The target is an intracellular proteinase inhibitor BsuPI domain-containing protein from Candidatus Uhrbacteria.

Target sequence: MHKTIGIAATLGMLVLMGAGCTTGNTVSADITVPPTVEEGADFPILVRVTNNYAEAKNLKSIKFDSDIFKGLYMNDSVPEEDDWNSAADGSYTSFYDQLVVSPGSSRDVTLNMNALWEGDYLGNMEICFEGVEPCLLETTSVRVTAAQ

Starting binder: DKPEIVLNIKVKVDGEKYLFVIYEKDGEKHLMPVNLPEKNEEQAKEIKEKALEQIKEDGFDVEKFEDQLEELLEQ

All structures and binding outcomes here are computed predictions, not measurements.

## Position 19

Q: Binder L19 rests against target Y73. What does L19->N do?

A: The mutant ranks worse than the starting design, which remains the running best. N19 keeps the contact and adds a hydrogen bond to Y73, but binder V34 loses its backbone bond to that tyrosine and binder K17 its salt bridge with target E80. These losses may outweigh the gain.

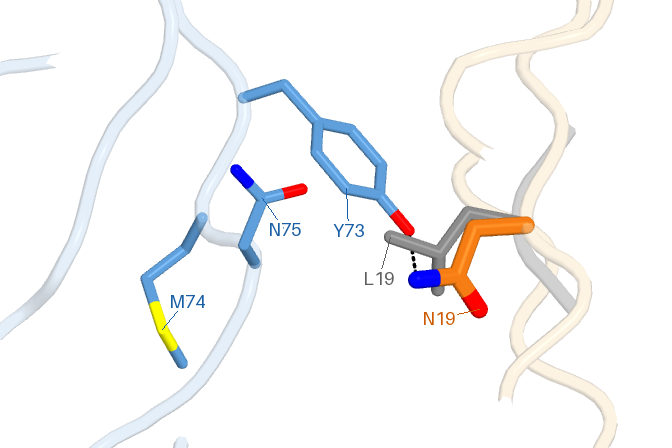
L19->N near target Y73, M74 and N75, with the old side chain gray, the new one orange and the target blue. Each close-up shows one of several predicted models, with close polar atoms joined by dashes; the discussion ignores those that don't recur across predictions.

## Position 32

Q: Binder M32 lies against target L116 and W117. How does M32->G fare?

A: It is predicted to impair binding and is dropped. Glycine keeps neither contact, probably leaving this hydrophobic patch less well covered.

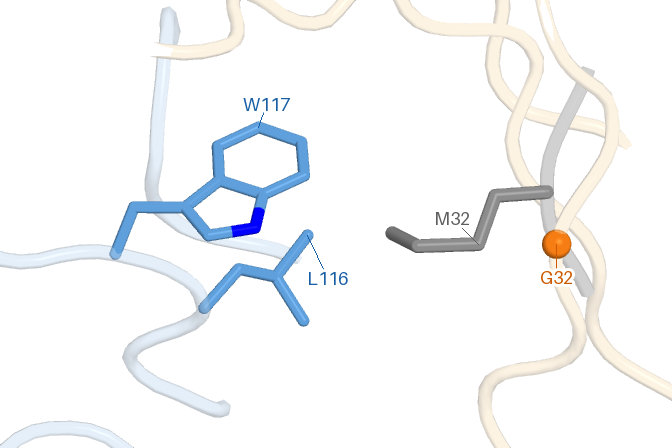
M32->G beside target L116 and W117.

## Positions 5 and 8

Q: Binder I5 touches target K70, G71, L116 and W117, and its backbone bonds to that of K70. Binder N8 meets target F69 and Y92 and hydrogen-bonds to S86. What follows from I5->A + N8->P?

A: The mutant ranks far worse and is discarded. No reliable complex emerges, so the contacts offer no explanation, and neither replacement can be blamed alone.

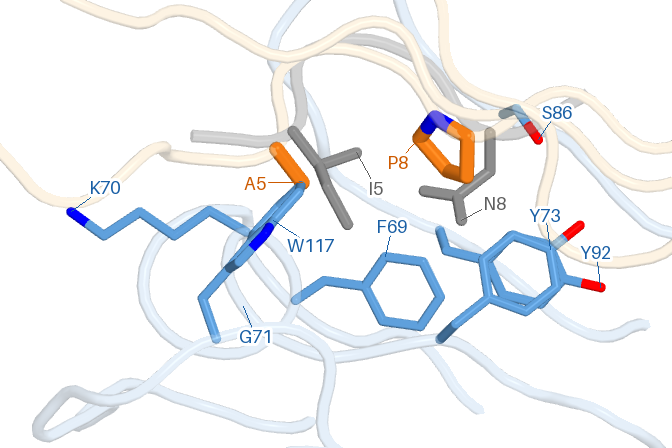
I5->A + N8->P with target F69, K70, Y73, S86, Y92 and W117.

## Positions 8 and 19

Q: Binder N8 sits by target F69, S86 and Y92, and binder L19 by target Y73. What about N8->P + L19->N?

A: The pair is predicted to improve binding and becomes the running best. P8 nestles among target F69, Y73, S86, G90 and Y92, while N19 and the backbone of binder I9 hydrogen-bond to Y73. Since L19->N alone ranks worse, proline makes the difference here, perhaps because its compact, nonpolar ring suits the aromatic hollow. Whether it needs N19 is untested.

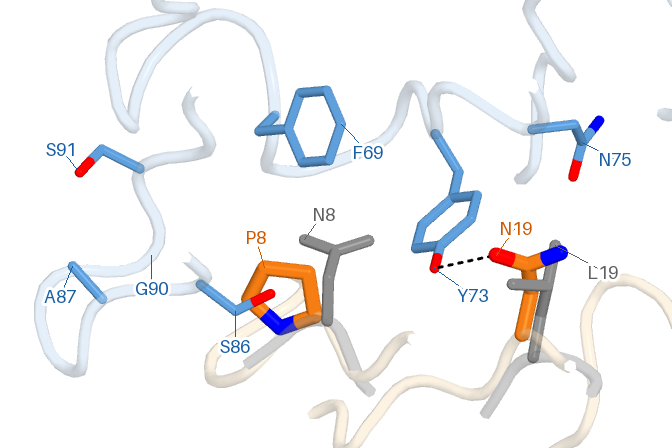
N8->P + L19->N near target F69, Y73, N75, S86 and G90.

## Position 8

Q: Binder P8 now occupies the hollow lined by target F69, Y73, S86, G90 and Y92. What does P8->W bring?

A: Binding is predicted to be far worse, so P8 stays. Tryptophan still meets the aromatics and reaches target M74, but hydrogen bonds from binder I9 to Y73 and binder K10 to M74 vanish. Its bulk probably displaces the binder's first strand.

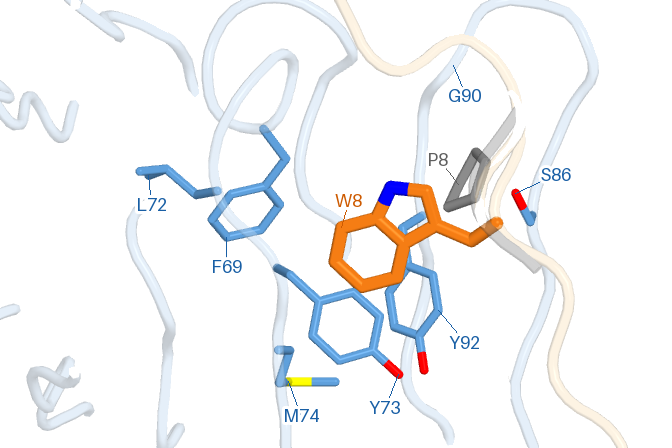
P8->W among target F69, Y73, M74, S86 and Y92.

## Positions 35 and 62

Q: Binder N35 only grazes target N75, and binder V62, in the second helix, has no lasting target contact. How does N35->G + V62->P rank?

A: It ranks worse and is set aside. Neither new residue engages the target, and binder K12 loses its salt bridge with target E80. Glycine in a strand or proline in a helix could unsettle the fold, but their effects are not separated.

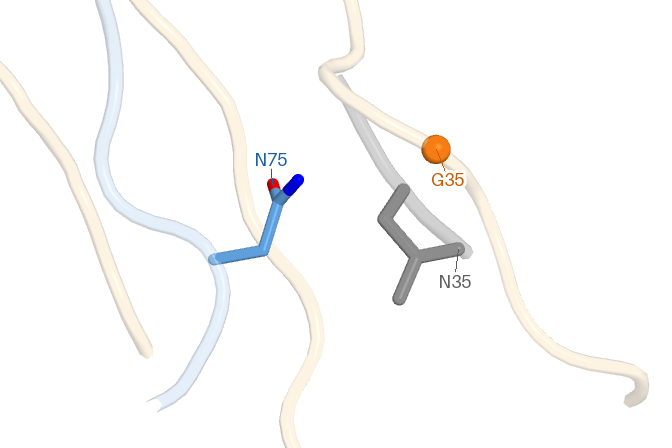
N35->G beside target N75.

## Positions 38 and 46

Q: Binder E38, in a loop, and E46, in the first helix, lie clear of the target. Does E38->K + E46->K matter?

A: The pair is predicted to be harmless, and the running best stands. Neither lysine reaches the target, which likely explains why reversing these charges does so little.

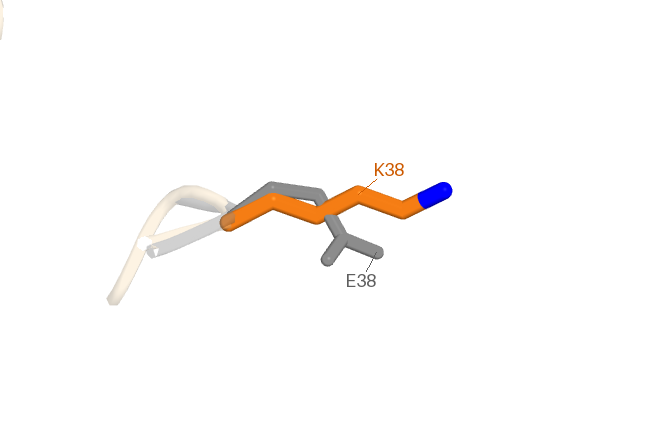
E38->K, with no target residue close enough to draw.

## Position 53

Q: Binder E53, also in the first helix, makes no steady target contact. What comes of E53->K?

A: The ranking is about the same, and the replacement is not kept. K53 finds no target partner either, so its charge seems unimportant.

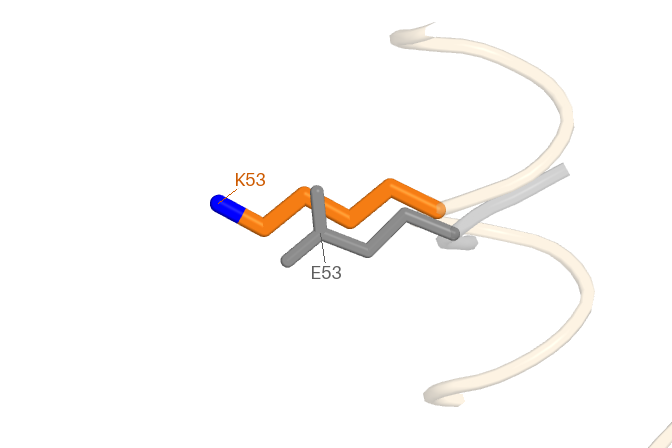
E53->K, with no target residue near enough to show.

## Position 12

Q: Binder K12 forms a salt bridge with target E80 and touches W84. What is the effect of K12->E?

A: It is predicted to boost binding and joins the running best. E12 sits near the like-charged E80, which would ordinarily be unfavorable. Binder I5 gains contact with target Y73 while binder I9 loses its bond to it, hinting at a small shift. The contacts do not explain the improvement.

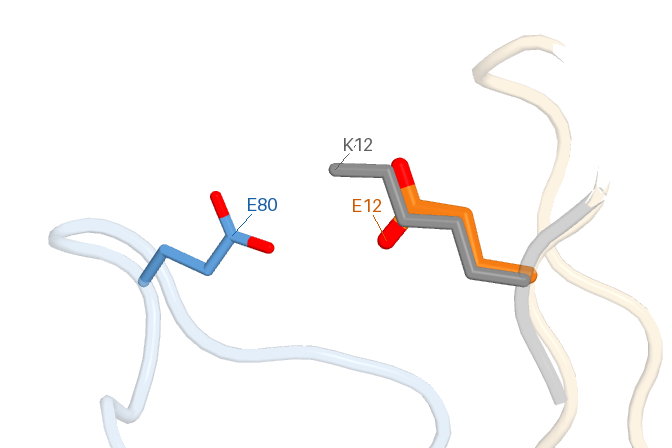
K12->E near target E80, with the old binder laid onto the new pose.

## Positions 34 and 35

Q: Binder V34 contacts target Y73, N114 and L116, while binder N35 brushes target N75. How does V34->A + N35->F do?

A: The mutant is predicted to bind far worse and is dropped. The binder docks differently, with A34 retaining only Y73 and F35 meeting target S66, F69, K70 and G90. Lost valine packing, a new aromatic ring seeking its own site, or both could be responsible.

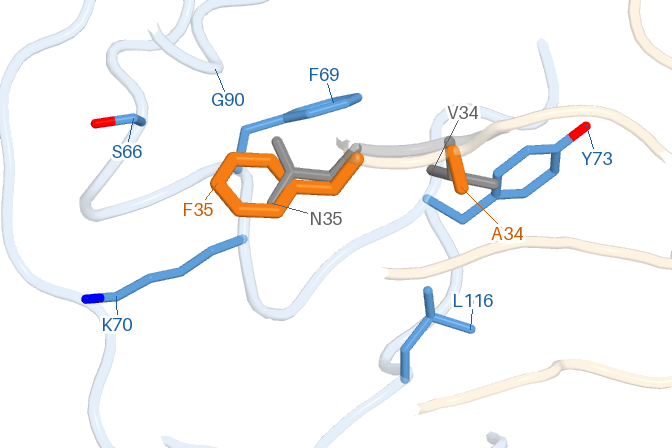
V34->A + N35->F near target S66, F69, K70, Y73 and L116, with the old binder laid onto the new pose.

## Position 5

Q: Binder I5 now touches target F69, K70, Y73, L116 and W117 and shares a backbone hydrogen bond with K70. What does I5->A do alone?

A: It is predicted to be harmless, though it is not adopted. A5 keeps the backbone bond and touches K70 and W117. Binder E4 gains a salt bridge with K70, and binder I9 bonds to Y73 again, possibly offsetting the lost packing. Its earlier pairing with N8->P lacked N19 and E12, so this tolerance may depend on context.

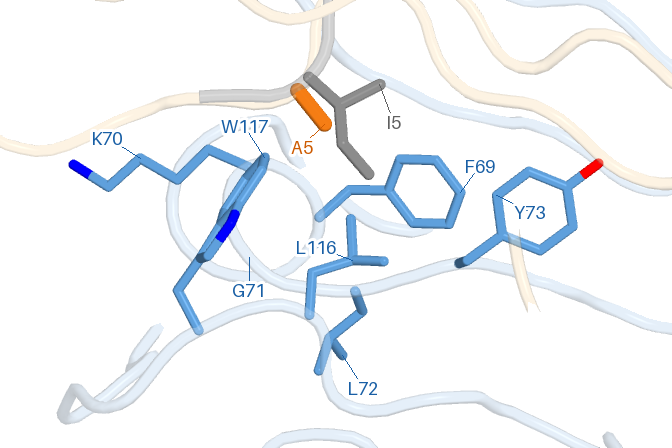
I5->A beside target F69, K70, Y73, L116 and W117.

## Positions 5 and 30

Q: Binder I5 spans the target surface from F69 to W117, whereas binder H30 has no steady contact. What about I5->A + H30->N?

A: The mutant ranks about level, leaving the running best unchanged. A5 again holds K70 and W117, and N30 stays off the target, apparently adding nothing.

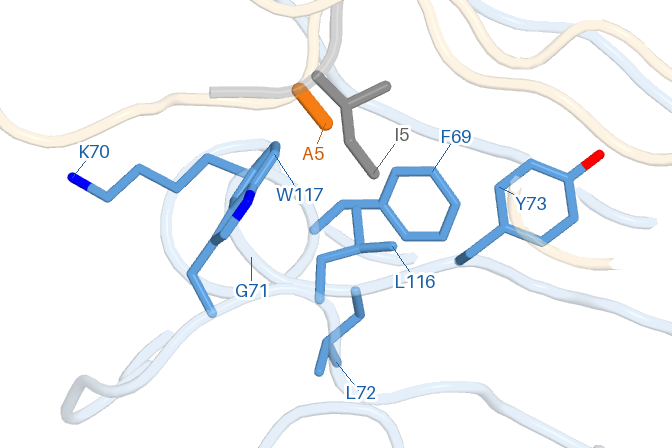
I5->A from this pair, near target K70, L116 and W117.

## Positions 5 and 74

Q: Binder I5 meets the target around K70 and W117, and binder E74 lies away from it in the second helix. How does I5->A + E74->A compare?

A: Predicted binding hardly changes, and neither replacement is kept. A5 behaves as before, and A74 is probably too remote to matter.

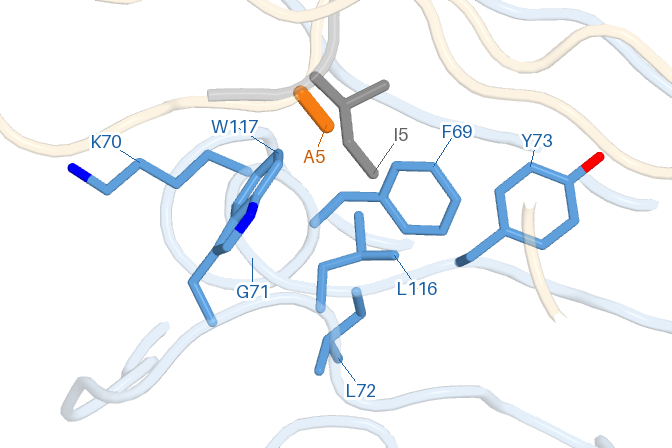
I5->A from this mutant, with target F69, K70 and W117.

## Positions 5 and 46

Q: Binder I5 bonds to target K70 and touches W117, while binder E46 has no target partner. What results from I5->A + E46->K?

A: This pair is also predicted to be harmless and is not carried forward. K46 makes no contact, and A5 preserves the backbone bond, which may matter more here than side-chain size.

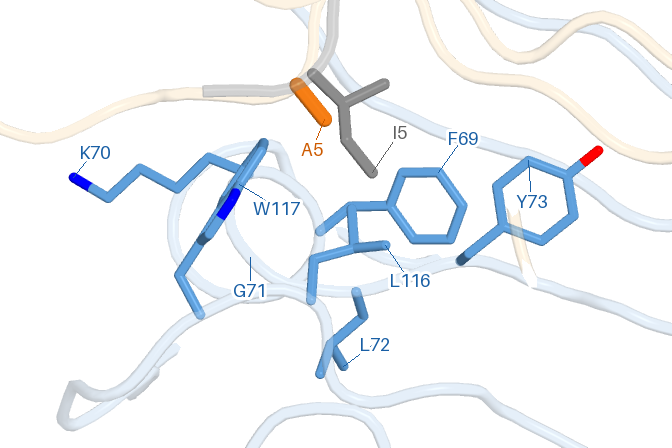
I5->A from this combination, by target K70, Y73 and W117.

## Positions 23 and 32

Q: Binder Y23 and M32 both lean on target W117. How does Y23->I + M32->K turn out?

A: It is predicted to diminish binding sharply and is discarded. The binder has no dependable placement. Losing an aromatic partner for W117 or bringing a charge beside it could each contribute.

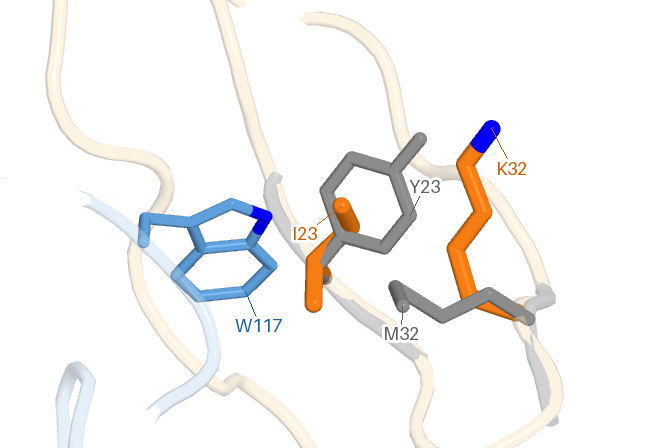
Y23->I + M32->K near target W117, with the mutant laid onto the earlier design's pose.

## Position 21

Q: Binder V21 sits against target Y73 and L116. What happens with V21->E?

A: The mutant ranks far worse, so V21 stays. No trustworthy complex is predicted, plausibly because burying a carboxylate against these largely nonpolar side chains is costly.

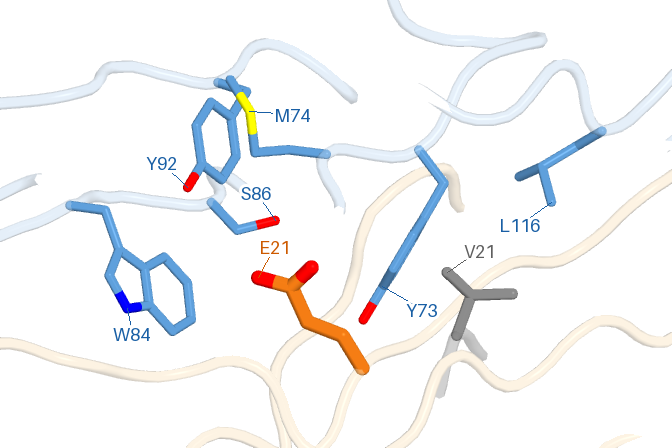
V21->E among target Y73, M74, W84, Y92 and L116.

## What the target wants

The overall best design carries N8->P + K12->E + L19->N and is predicted to bind far better than the start.

Final binder: DKPEIVLPIKVEVDGEKYNFVIYEKDGEKHLMPVNLPEKNEEQAKEIKEKALEQIKEDGFDVEKFEDQLEELLEQ

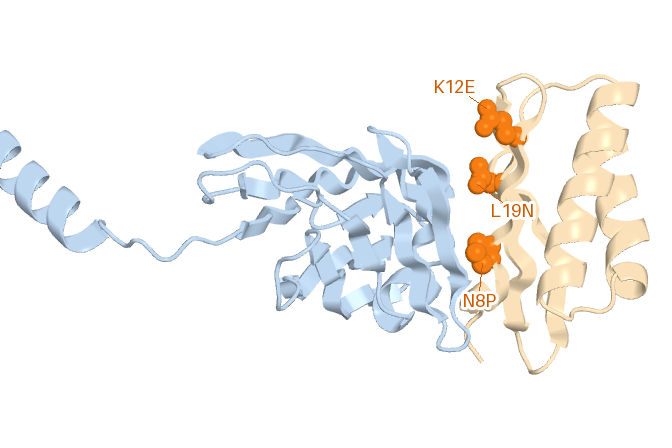
The whole final complex, with the target pale blue, the binder pale orange and the changed side chains as orange spheres.

The predictions favor binder strands that cover the target's aromatic and hydrophobic surface. At binder position 8, compact proline suits the hollow by target F69, Y73 and Y92, at least alongside N19, which hydrogen-bonds to Y73. Nonpolar V21 and V34 cover target Y73 and L116, while Y23 and M32 cover W117, although V34 and Y23 are replaced only in pairs.

Binder position 5 supplies a backbone bond to target K70 and accepts isoleucine or alanine in the final design. Among the binder's charged residues, K10 bonds to the backbone of target M74 and N75, and K17 pairs with target E80. Position 12 favors glutamate over lysine for unclear reasons.

The predictions argue against tryptophan at binder position 8, glutamate at 21 and glycine at 32, as well as the combinations tried at 23 and 32, 34 and 35, and 35 and 62. Charge changes away from the interface offer no predicted gain.